The starting design is an 83-residue helical minibinder set against an ACT domain-containing protein from a Bacteroidales bacterium. Every structure and outcome here is a computed prediction, and none comes from a laboratory assay.

Target: MLHQISIFIENKPGTLHETLGIIKQENLQIVASSISDTAEYGIYRVITQDPQAAYEALKKHSLTMIMSEVLAISLVNVVGTAADTISLFTQEGLNIEYLYSFMWHQNGILIMRTNDQDKAMEIVRKHQLHCLESADLKF

Starting design: EDLEELIDDLAEAMKEEVEEGDKKDPEEAWEKFVKKQGITDERLKKILYPFFIAMFENFDDEEDIEKALGFLGRILRRYFENN

Modelled complex:
């Protein structure tokens, strides 16, 4: 699994820009990110190469954040669609809390958070899916 | 001040439900929380739900929990003051 940082951002002018400015100030390299919004706030989710170092660097600022484990599934050589891959987890009764995707070295990567990450890893092994680790995210 | 008490009570109730809830069934914990608190406002549910789910992801650190609940408190104050 990878570690993801989730940053809580108020939906008012300049808050995302300020957050991105802090990331730039700390010289953090973002591999992938996603934002989800409500009318009142957003959650900015980021993947970095060294999540613990990124977390410690960001903690020095007035940011509200958590660090979470997420599945990173490579879609290289997978028969079918991302939807077929996602179905492997939902068919076994997992609730997918969120997902997003990105390209890494020309491979599609699916980021997934479920209600039971241990069971999700069992499904990965059962179906011989390729799961990325932090060492795989070298620039 | 009545608003501040409402916000604090709601935040504490959310923290308690996340701590007591089955980590493998956060949706059940959410439904239980909503029922216990008597929340019928769909707009308020849309504010609370993503935050509630995020709290299940990683809250072993009390400092992070307190920061997150402080953030929620600010969002709720703005919501109730504007509505």
């Amino acid at each position: 699994m990878l570690h993801q940082i989730s940053i809580f951002i108020e939906n008012k002018p300049g808050t995302l820009h300020e957050t991105l400015g802090i990331i730039k100030q700390e010289n953090l390299q973002i591999v992938a990110s996603s934002i989800s919004d409500t009318a009142e706030y957003g959650i900015y989710r980021v993947i970095t190469q060294d999540p613990q170092a990124a977390y410690e660097a960001l903690k020095k600022h007035s940011l509200t954040m958590i660090m979470s484990e997420v599945l990173a599934i490579s879609l290289v050589n997978v028969v079918g669609t991302a939807a077929d891959t996602i179905s492997l987890f939902t068919q076994e009764g997992l609730n997918i809390e969120y997902l997003y995707s990105f390209m890494w070295h020309q491979n599609g990567i699916l980021i997934m958070r479920t209600n039971d990450q241990d069971k999700a890893m069992e499904i990965v092994r059962k179906h011989q899916l390729h799961c990325l680790e932090s060492a795989d995210l070298k620039f | 001040e009545d608003l501040e008490e409402l916000i604090d009570d709601l935040a504490e109730a959310m923290k308690e439900e996340v701590e007591e809830g089955d980590k493998k069934d956060p949706e059940e914990a959410w439904e239980k929380f909503v029922k216990k608190q008597g929340i019928t406002d769909e707009r308020l549910k849309k504010i609370l739900y993503p935050f509630f789910i995020a709290m299940f992801e990683n809250f072993d650190d009390e400092e992070d929990i307190e920061k997150a609940l402080g953030f929620l408190g600010r969002i709720l104050r703005r919501y109730f003051e504007n509505n």

The binder lays helices 3 and 4 across the target's strands. Its F51, A54 and F71 gather around target F8, while I47 and I75 sit by target E40 and Y41. Binder E57 reaches target S68, Y98 and R113, and binder arginines pair with target E10 and E40. Each design is compared with the baseline, the best design up to that point.

## Design 1: Position 47

Binder I47, in helix 3, packs against target E40 and makes a backbone hydrogen bond to Y41. What does I47->Y do?

Prediction: Binding is expected to diminish. Tyrosine keeps those contacts and adds packing on target Y41, but binder R43 loses its salt bridge and K24 its contacts. The ring may be too bulky to sit here without shifting the binder.

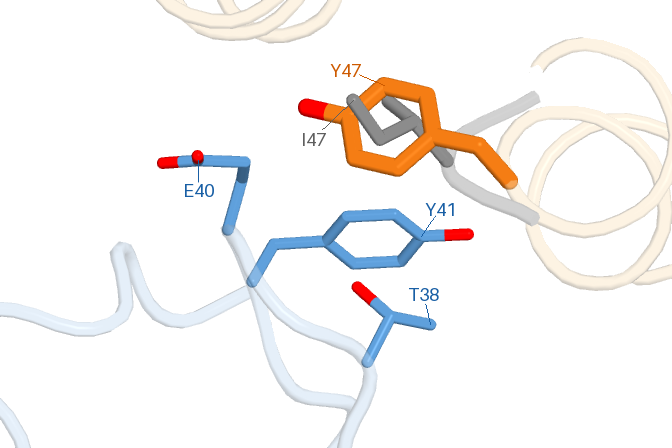
I47->Y beside target T38, E40 and Y41, with the old side chain gray, the new one orange and target residues blue. In every panel, a dashed line is a polar contact in that particular model; the discussion ignores those that don't recur across predictions.

## Design 2: Positions 53 and 57

In binder helix 3, I53 rests on target E97, and E57 hydrogen-bonds to target S68 and Y98 while packing against R113. How do I53->L and E57->K fare?

Prediction: The pair comes out behind. Leucine still meets target E97, but lysine gives up both hydrogen bonds and puts a positive charge near R113. The charge reversal is the likelier cause, though it is not tested alone.

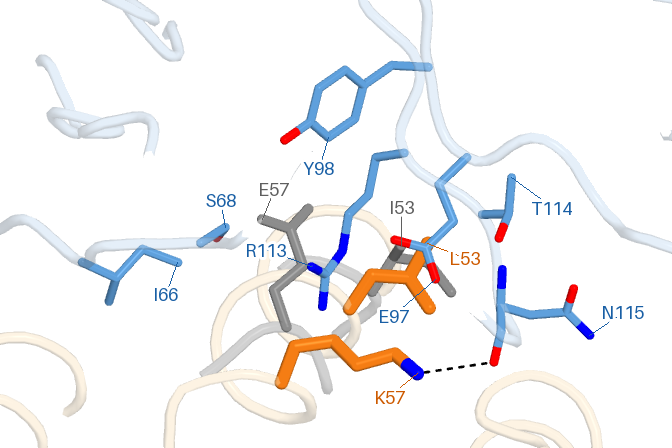
I53->L and E57->K near target S68, E97, Y98 and R113.

## Design 3: Position 53

Binder I53 packs only against target E97. What happens with I53->W?

Prediction: The calculation is indifferent, and the baseline stays. Tryptophan adds contacts with target N95 and N115, while binder F51 loses a backbone hydrogen bond. This polar patch seems to have room for a large ring but little reward for it.

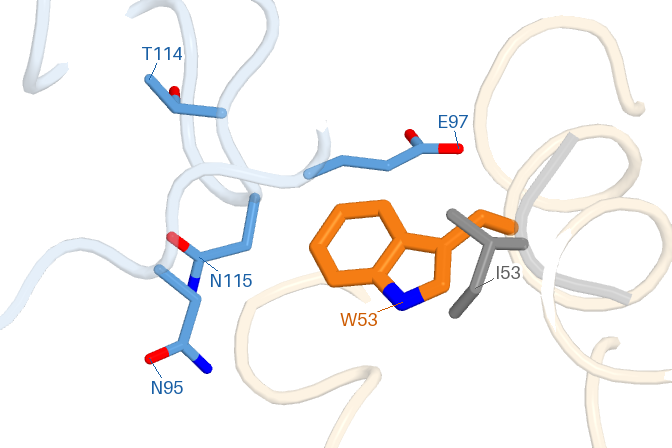
I53->W near target N95, E97 and N115.

## Design 4: Position 79

Binder Y79, in helix 4, only grazes target E40. Does Y79->A matter?

Prediction: The substitution is predicted to be neutral. Alanine remains at the fringe of target E40, suggesting that the ring contributes little. Binder K24 loses its contacts with target N115 and D116 at no evident cost.

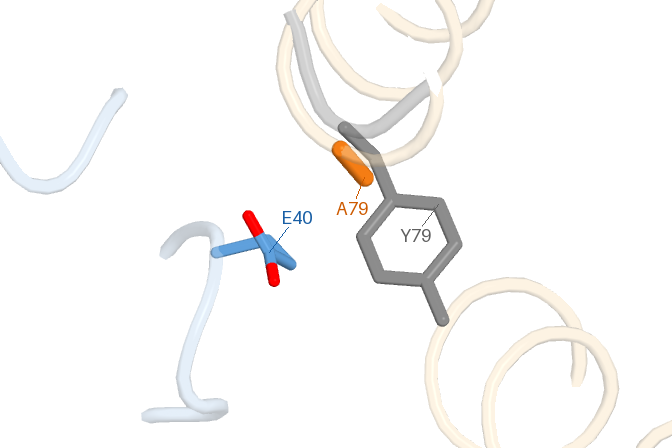
Y79->A beside target E40.

## Design 5: Position 43

Binder R43, in helix 3, forms a salt bridge with target E40. What follows from R43->H?

Prediction: Predicted affinity is essentially unchanged. Histidine just brushes target A39 and E40, so the salt bridge appears dispensable, as ion pairs exposed to water often are.

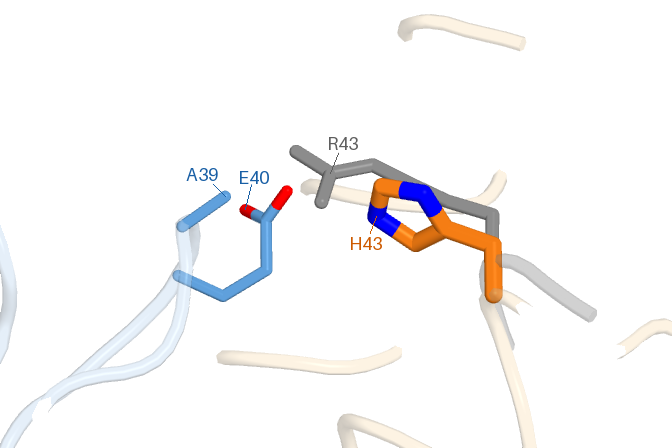
R43->H near target A39 and E40.

## Design 6: Positions 47 and 71

Binder I47 lies against target E40, and F71, in helix 4, spans target F8, I9, E10, Y41 and T64. What do I47->V and F71->L do together?

Prediction: Predicted affinity decreases sharply, and the binder cannot be placed reliably. Both side chains shrink. Losing the broad ring of F71 plausibly matters more, but the two effects cannot be separated.

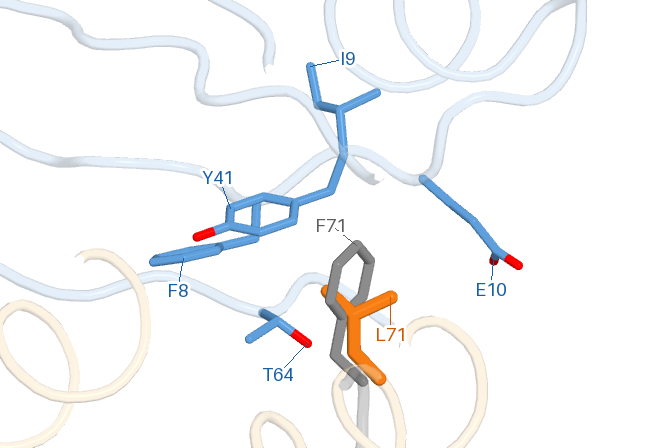
F71->L with target F8, I9, E10, Y41 and T64.

## Design 7: Positions 57 and 58

Binder E57 hydrogen-bonds to target S68 and Y98, and N58, in the following loop, lightly touches target I66, M67 and S68. How do E57->I and N58->A compare with the baseline?

Prediction: They are disfavored by the calculation. Isoleucine retains only packing on target R113, and alanine settles against I66. The new nonpolar contact probably cannot repay the lost hydrogen bonds.

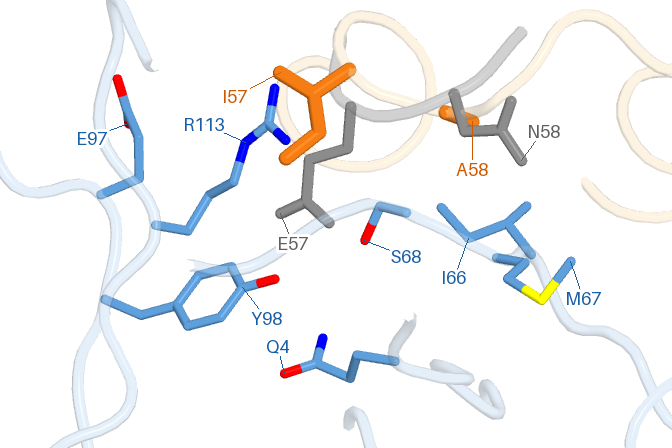
E57->I and N58->A near target I66, S68, Y98 and R113.

## Design 8: Positions 43 and 57

Binder R43 pairs with target E40, and E57 sits among target S68, Y98 and R113. What comes of R43->M with E57->L?

Prediction: The combination is predicted to be deleterious. Methionine scarcely reaches target A39. Leucine packs on target E97 and R113 and makes a backbone hydrogen bond to R113, while binder N58 picks up target S68. Since histidine is tolerated at 43, suspicion falls on the missing glutamate.

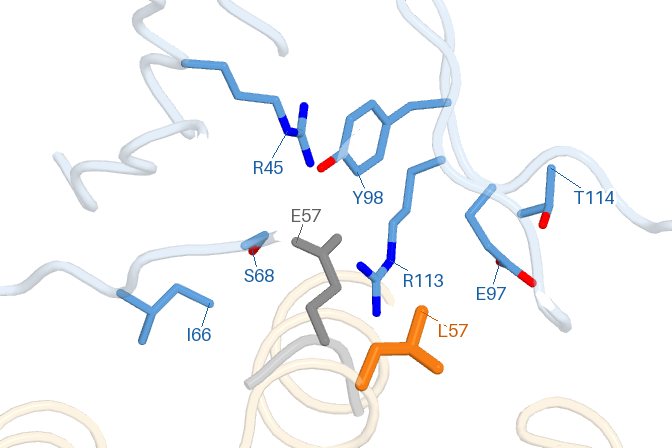
E57->L near target S68, E97, Y98 and R113.

## Design 9: Positions 43 and 75

Binder R43 bridges to target E40, while I75, in helix 4, packs against target E10, E40 and Y41. What is the effect of R43->V and I75->N?

Prediction: The design falls far behind, with no dependable bound arrangement. Polar asparagine may be a poor partner for the ring of target Y41. Valine, which is less suited to helices than arginine, could also contribute.

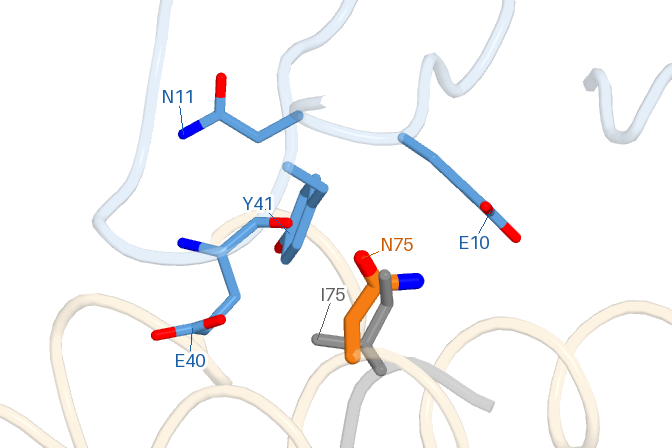
I75->N with target E10, E40 and Y41.

## Design 10: Position 47

Binder I47 contacts target E40 and, through a backbone hydrogen bond, Y41. What does I47->L change?

Prediction: It comes out level with the baseline, which is retained. Leucine preserves both contacts, although binder R43 loses its salt bridge. An aliphatic side chain of the same size apparently serves equally well.

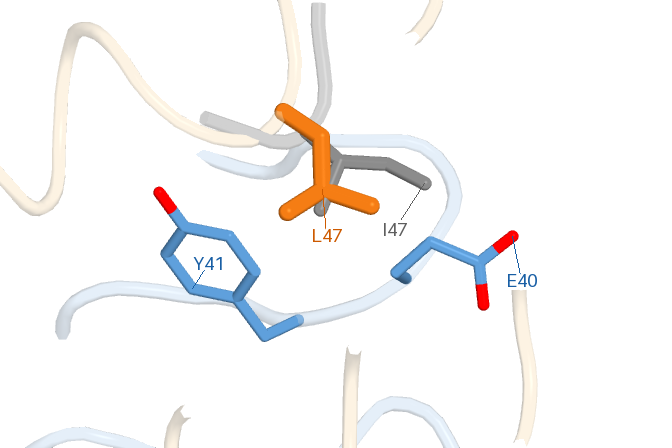
I47->L beside target E40 and Y41.

## Design 11: Positions 71 and 78

Binder F71 covers the patch around target F8 and Y41. R78, further along helix 4, pairs with target E10 but lies near the positive K12. How do F71->I and R78->Q fare?

Prediction: They are strongly disfavored, and the model finds no convincing placement. As in design 6, an aliphatic residue replaces F71, hinting that this patch needs the flat ring. Again, a second substitution clouds the attribution.

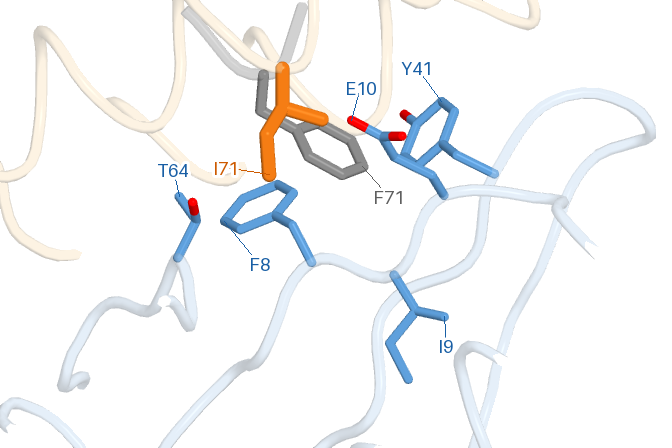
F71->I with target F8, I9, E10, Y41 and T64.

## Design 12: Positions 47 and 51

Binder I47 packs on target E40 and F51 on target F8, and both make backbone hydrogen bonds to Y41. What happens with I47->L and F51->Y?

Prediction: Binding is predicted to diminish greatly, and the complex becomes too uncertain to read contacts from. I47->L is neutral alone, which implicates F51->Y, at least in this pairing. Its hydroxyl may be crowded or buried without a partner.

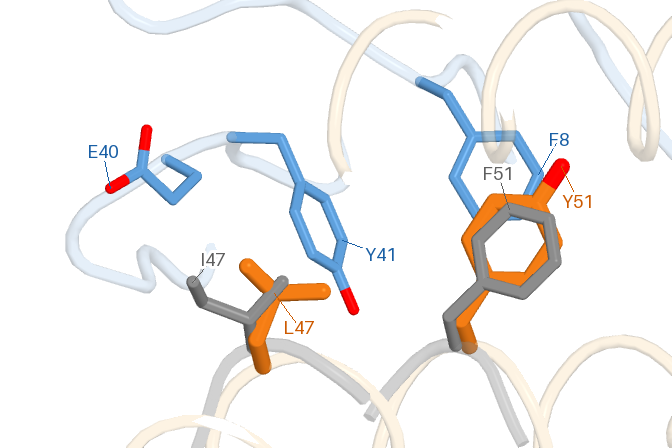
I47->L and F51->Y near target F8, E40 and Y41.

## Design 13: Positions 27 and 67

Binder E27, in helix 2, grazes target N95, and K67, in helix 4, makes slight contact with target K59 and T64. What do E27->R and K67->R bring?

Prediction: Predicted affinity increases, and both substitutions enter the baseline. R27 packs on target N95 and forms a salt bridge with E97, while R67 packs on T64. Binder R43 loses its salt bridge. Replacing an acid with a base near target E97 is a plausible gain, though either substitution could be responsible.

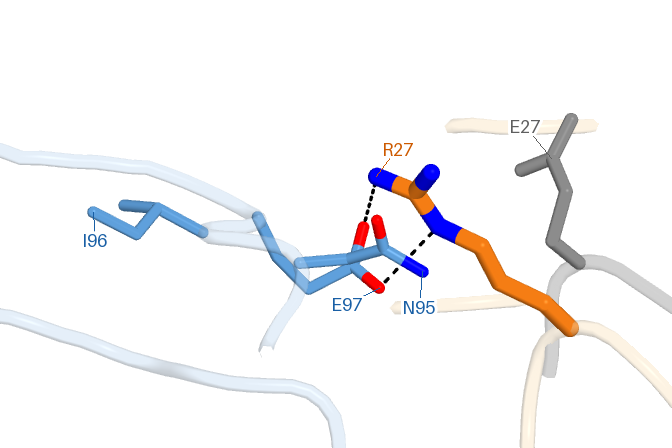
E27->R near target N95, I96 and E97.

## Design 14: Position 60

Binder D60, in the loop between helices 3 and 4, has no persistent contact with the target. Does D60->K make a difference?

Prediction: The substitution is predicted to boost binding and is carried forward. Lysine hydrogen-bonds to target Q52 and packs against Y55 and M67. Its long chain probably reaches a surface that aspartate cannot, outweighing the loss of a salt bridge between binder E63 and target K59.

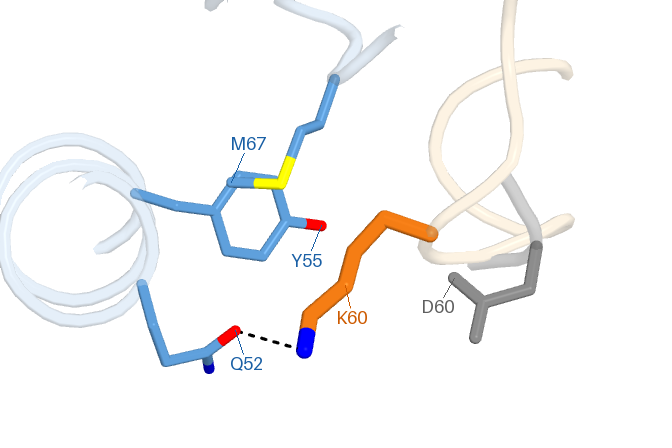
D60->K near target Q52, Y55 and M67.

## Design 15: Positions 25 and 75

Binder D25, in a loop, just touches target N115, and I75 packs on target E10, E40 and Y41. What results from D25->T and I75->V?

Prediction: The pair is predicted to be highly deleterious. Threonine stays marginal, and valine keeps target E40 and Y41 but loses E10. Such small contact changes do not explain so large a drop. Looser packing at 75 or a disturbed loop at 25 could contribute.

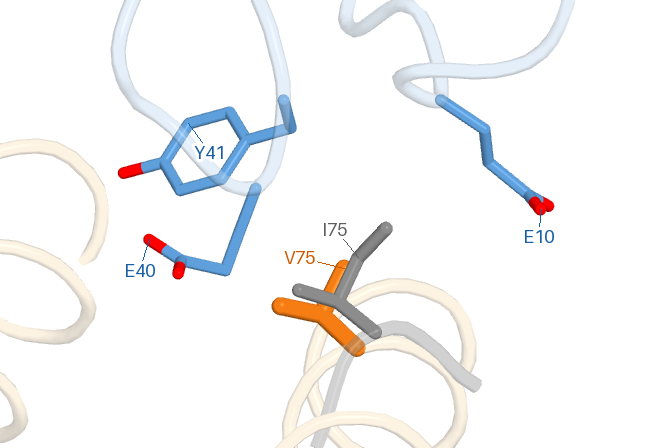
I75->V with target E10, E40 and Y41.

## Design 16: Position 68

Binder A68, in helix 4, hardly reaches target T64. What does A68->L do?

Prediction: It comes out ahead and joins the baseline. Leucine packs on target F8 and T64, probably filling a gap beside the aromatic cluster. Binder P50 and F51 now pack on target Y41, and R43 regains its salt bridge. The design absorbs the loss of binder F51's backbone hydrogen bond and I75's contact with target E10.

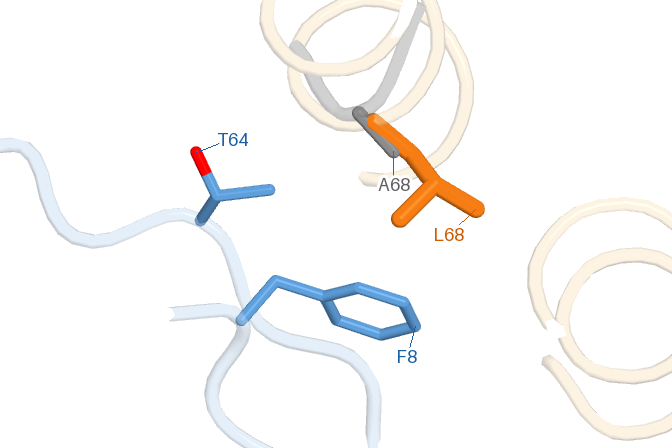
A68->L beside target F8 and T64.

## Design 17: Positions 54 and 78

Binder A54, in helix 3, sits against target F8, and R78 lies between target E10 and K12. How does the calculation treat A54->F and R78->E?

Prediction: It strongly disfavors them. Phenylalanine touches target F8, I43 and I66, but binder K24, P50 and I53 each lose a contact, as if the ring were wedging the surfaces apart. Glutamate forfeits the salt bridge and may be repelled by target E10. Either substitution could account for the drop.

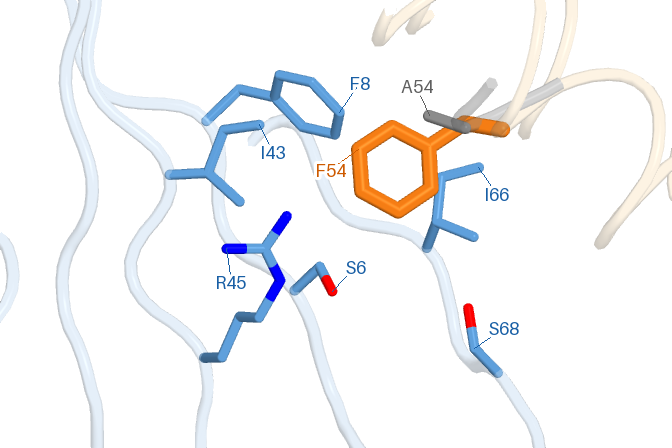
A54->F near target F8, I43 and I66.

## Design 18: Positions 2 and 57

Binder D2, in helix 1, makes no lasting target contact, while E57 hydrogen-bonds to target S68 and Y98. What follows from D2->T and E57->I?

Prediction: Predicted affinity decreases. Threonine also stays clear of the target. Isoleucine packs on target S68 and R113 without the hydrogen bonds, and binder F59 loses its packing on target H3 and its backbone bond to M67. The missing glutamate is again the likely cause.

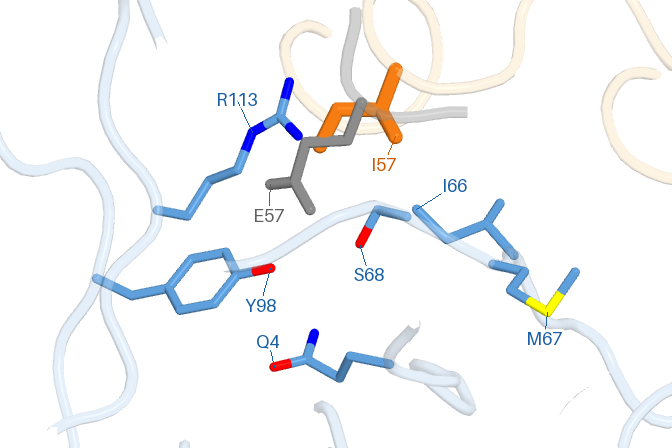
E57->I near target S68, Y98 and R113.

## Design 19: Position 78

Binder R78 forms a salt bridge with target E10, close to the like-charged K12. What is the effect of R78->S?

Prediction: The change is predicted to be neutral, so the baseline stands. Serine makes no regular target contact, and the lost attraction and relieved repulsion may cancel. This suggests that losing the salt bridge does not by itself explain designs 11 and 17.

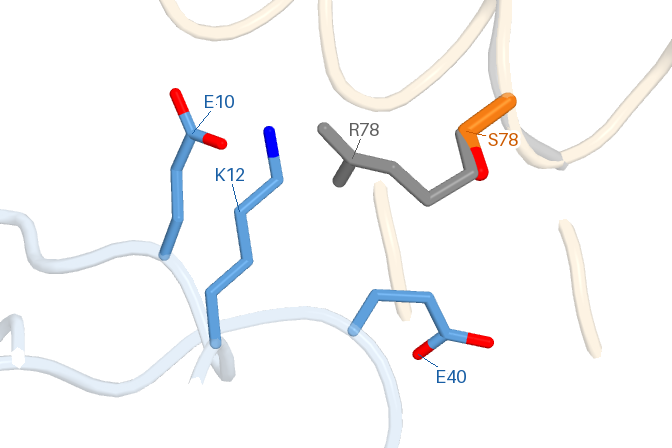
R78->S near target E10, K12 and E40.

## What the target wants

The best design overall is design 16, which carries E27->R, D60->K, K67->R and A68->L. It comes out far ahead of the start in the prediction, with a confidently modelled interface.

Final design: EDLEELIDDLAEAMKEEVEEGDKKDPREAWEKFVKKQGITDERLKKILYPFFIAMFENFKDEEDIERLLGFLGRILRRYFENN

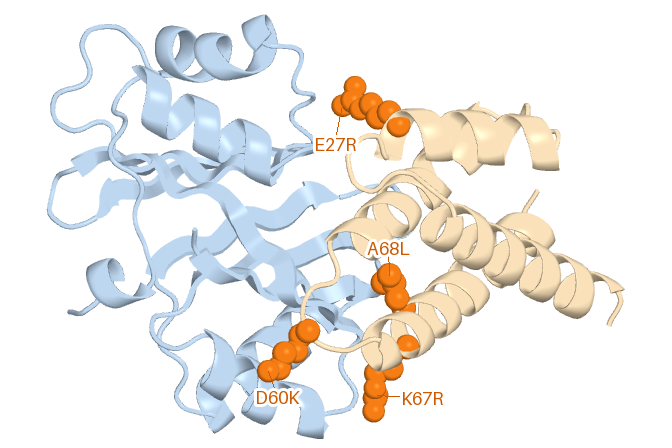
The final complex, with the target pale blue, the binder pale orange and side chains that differ from the start as orange spheres.

The predictions favor a closely fitted nonpolar core over target F8, Y41 and T64. On the binder, that means phenylalanine at 51 and 71, leucine at 68, isoleucine or leucine at 47, isoleucine at 75 and a small residue at 54. The evidence for 51, 54, 71 and 75 comes from paired substitutions and is less direct.

Around that core, they favor matched polar side chains: glutamate at binder position 57 for target S68, Y98 and R113, and lysine at 60 for target Q52, Y55 and M67. Arginines at 27 and 67 are favored as a pair, the first meeting target E97. Binder positions 43, 53, 78 and 79 each tolerate a very different residue.

The calculations argue against tyrosine at binder position 47 or 51, aliphatic replacements for F71, a smaller or polar residue at 75, a large ring at 54 together with an acid at 78, and a basic or nonpolar residue at 57.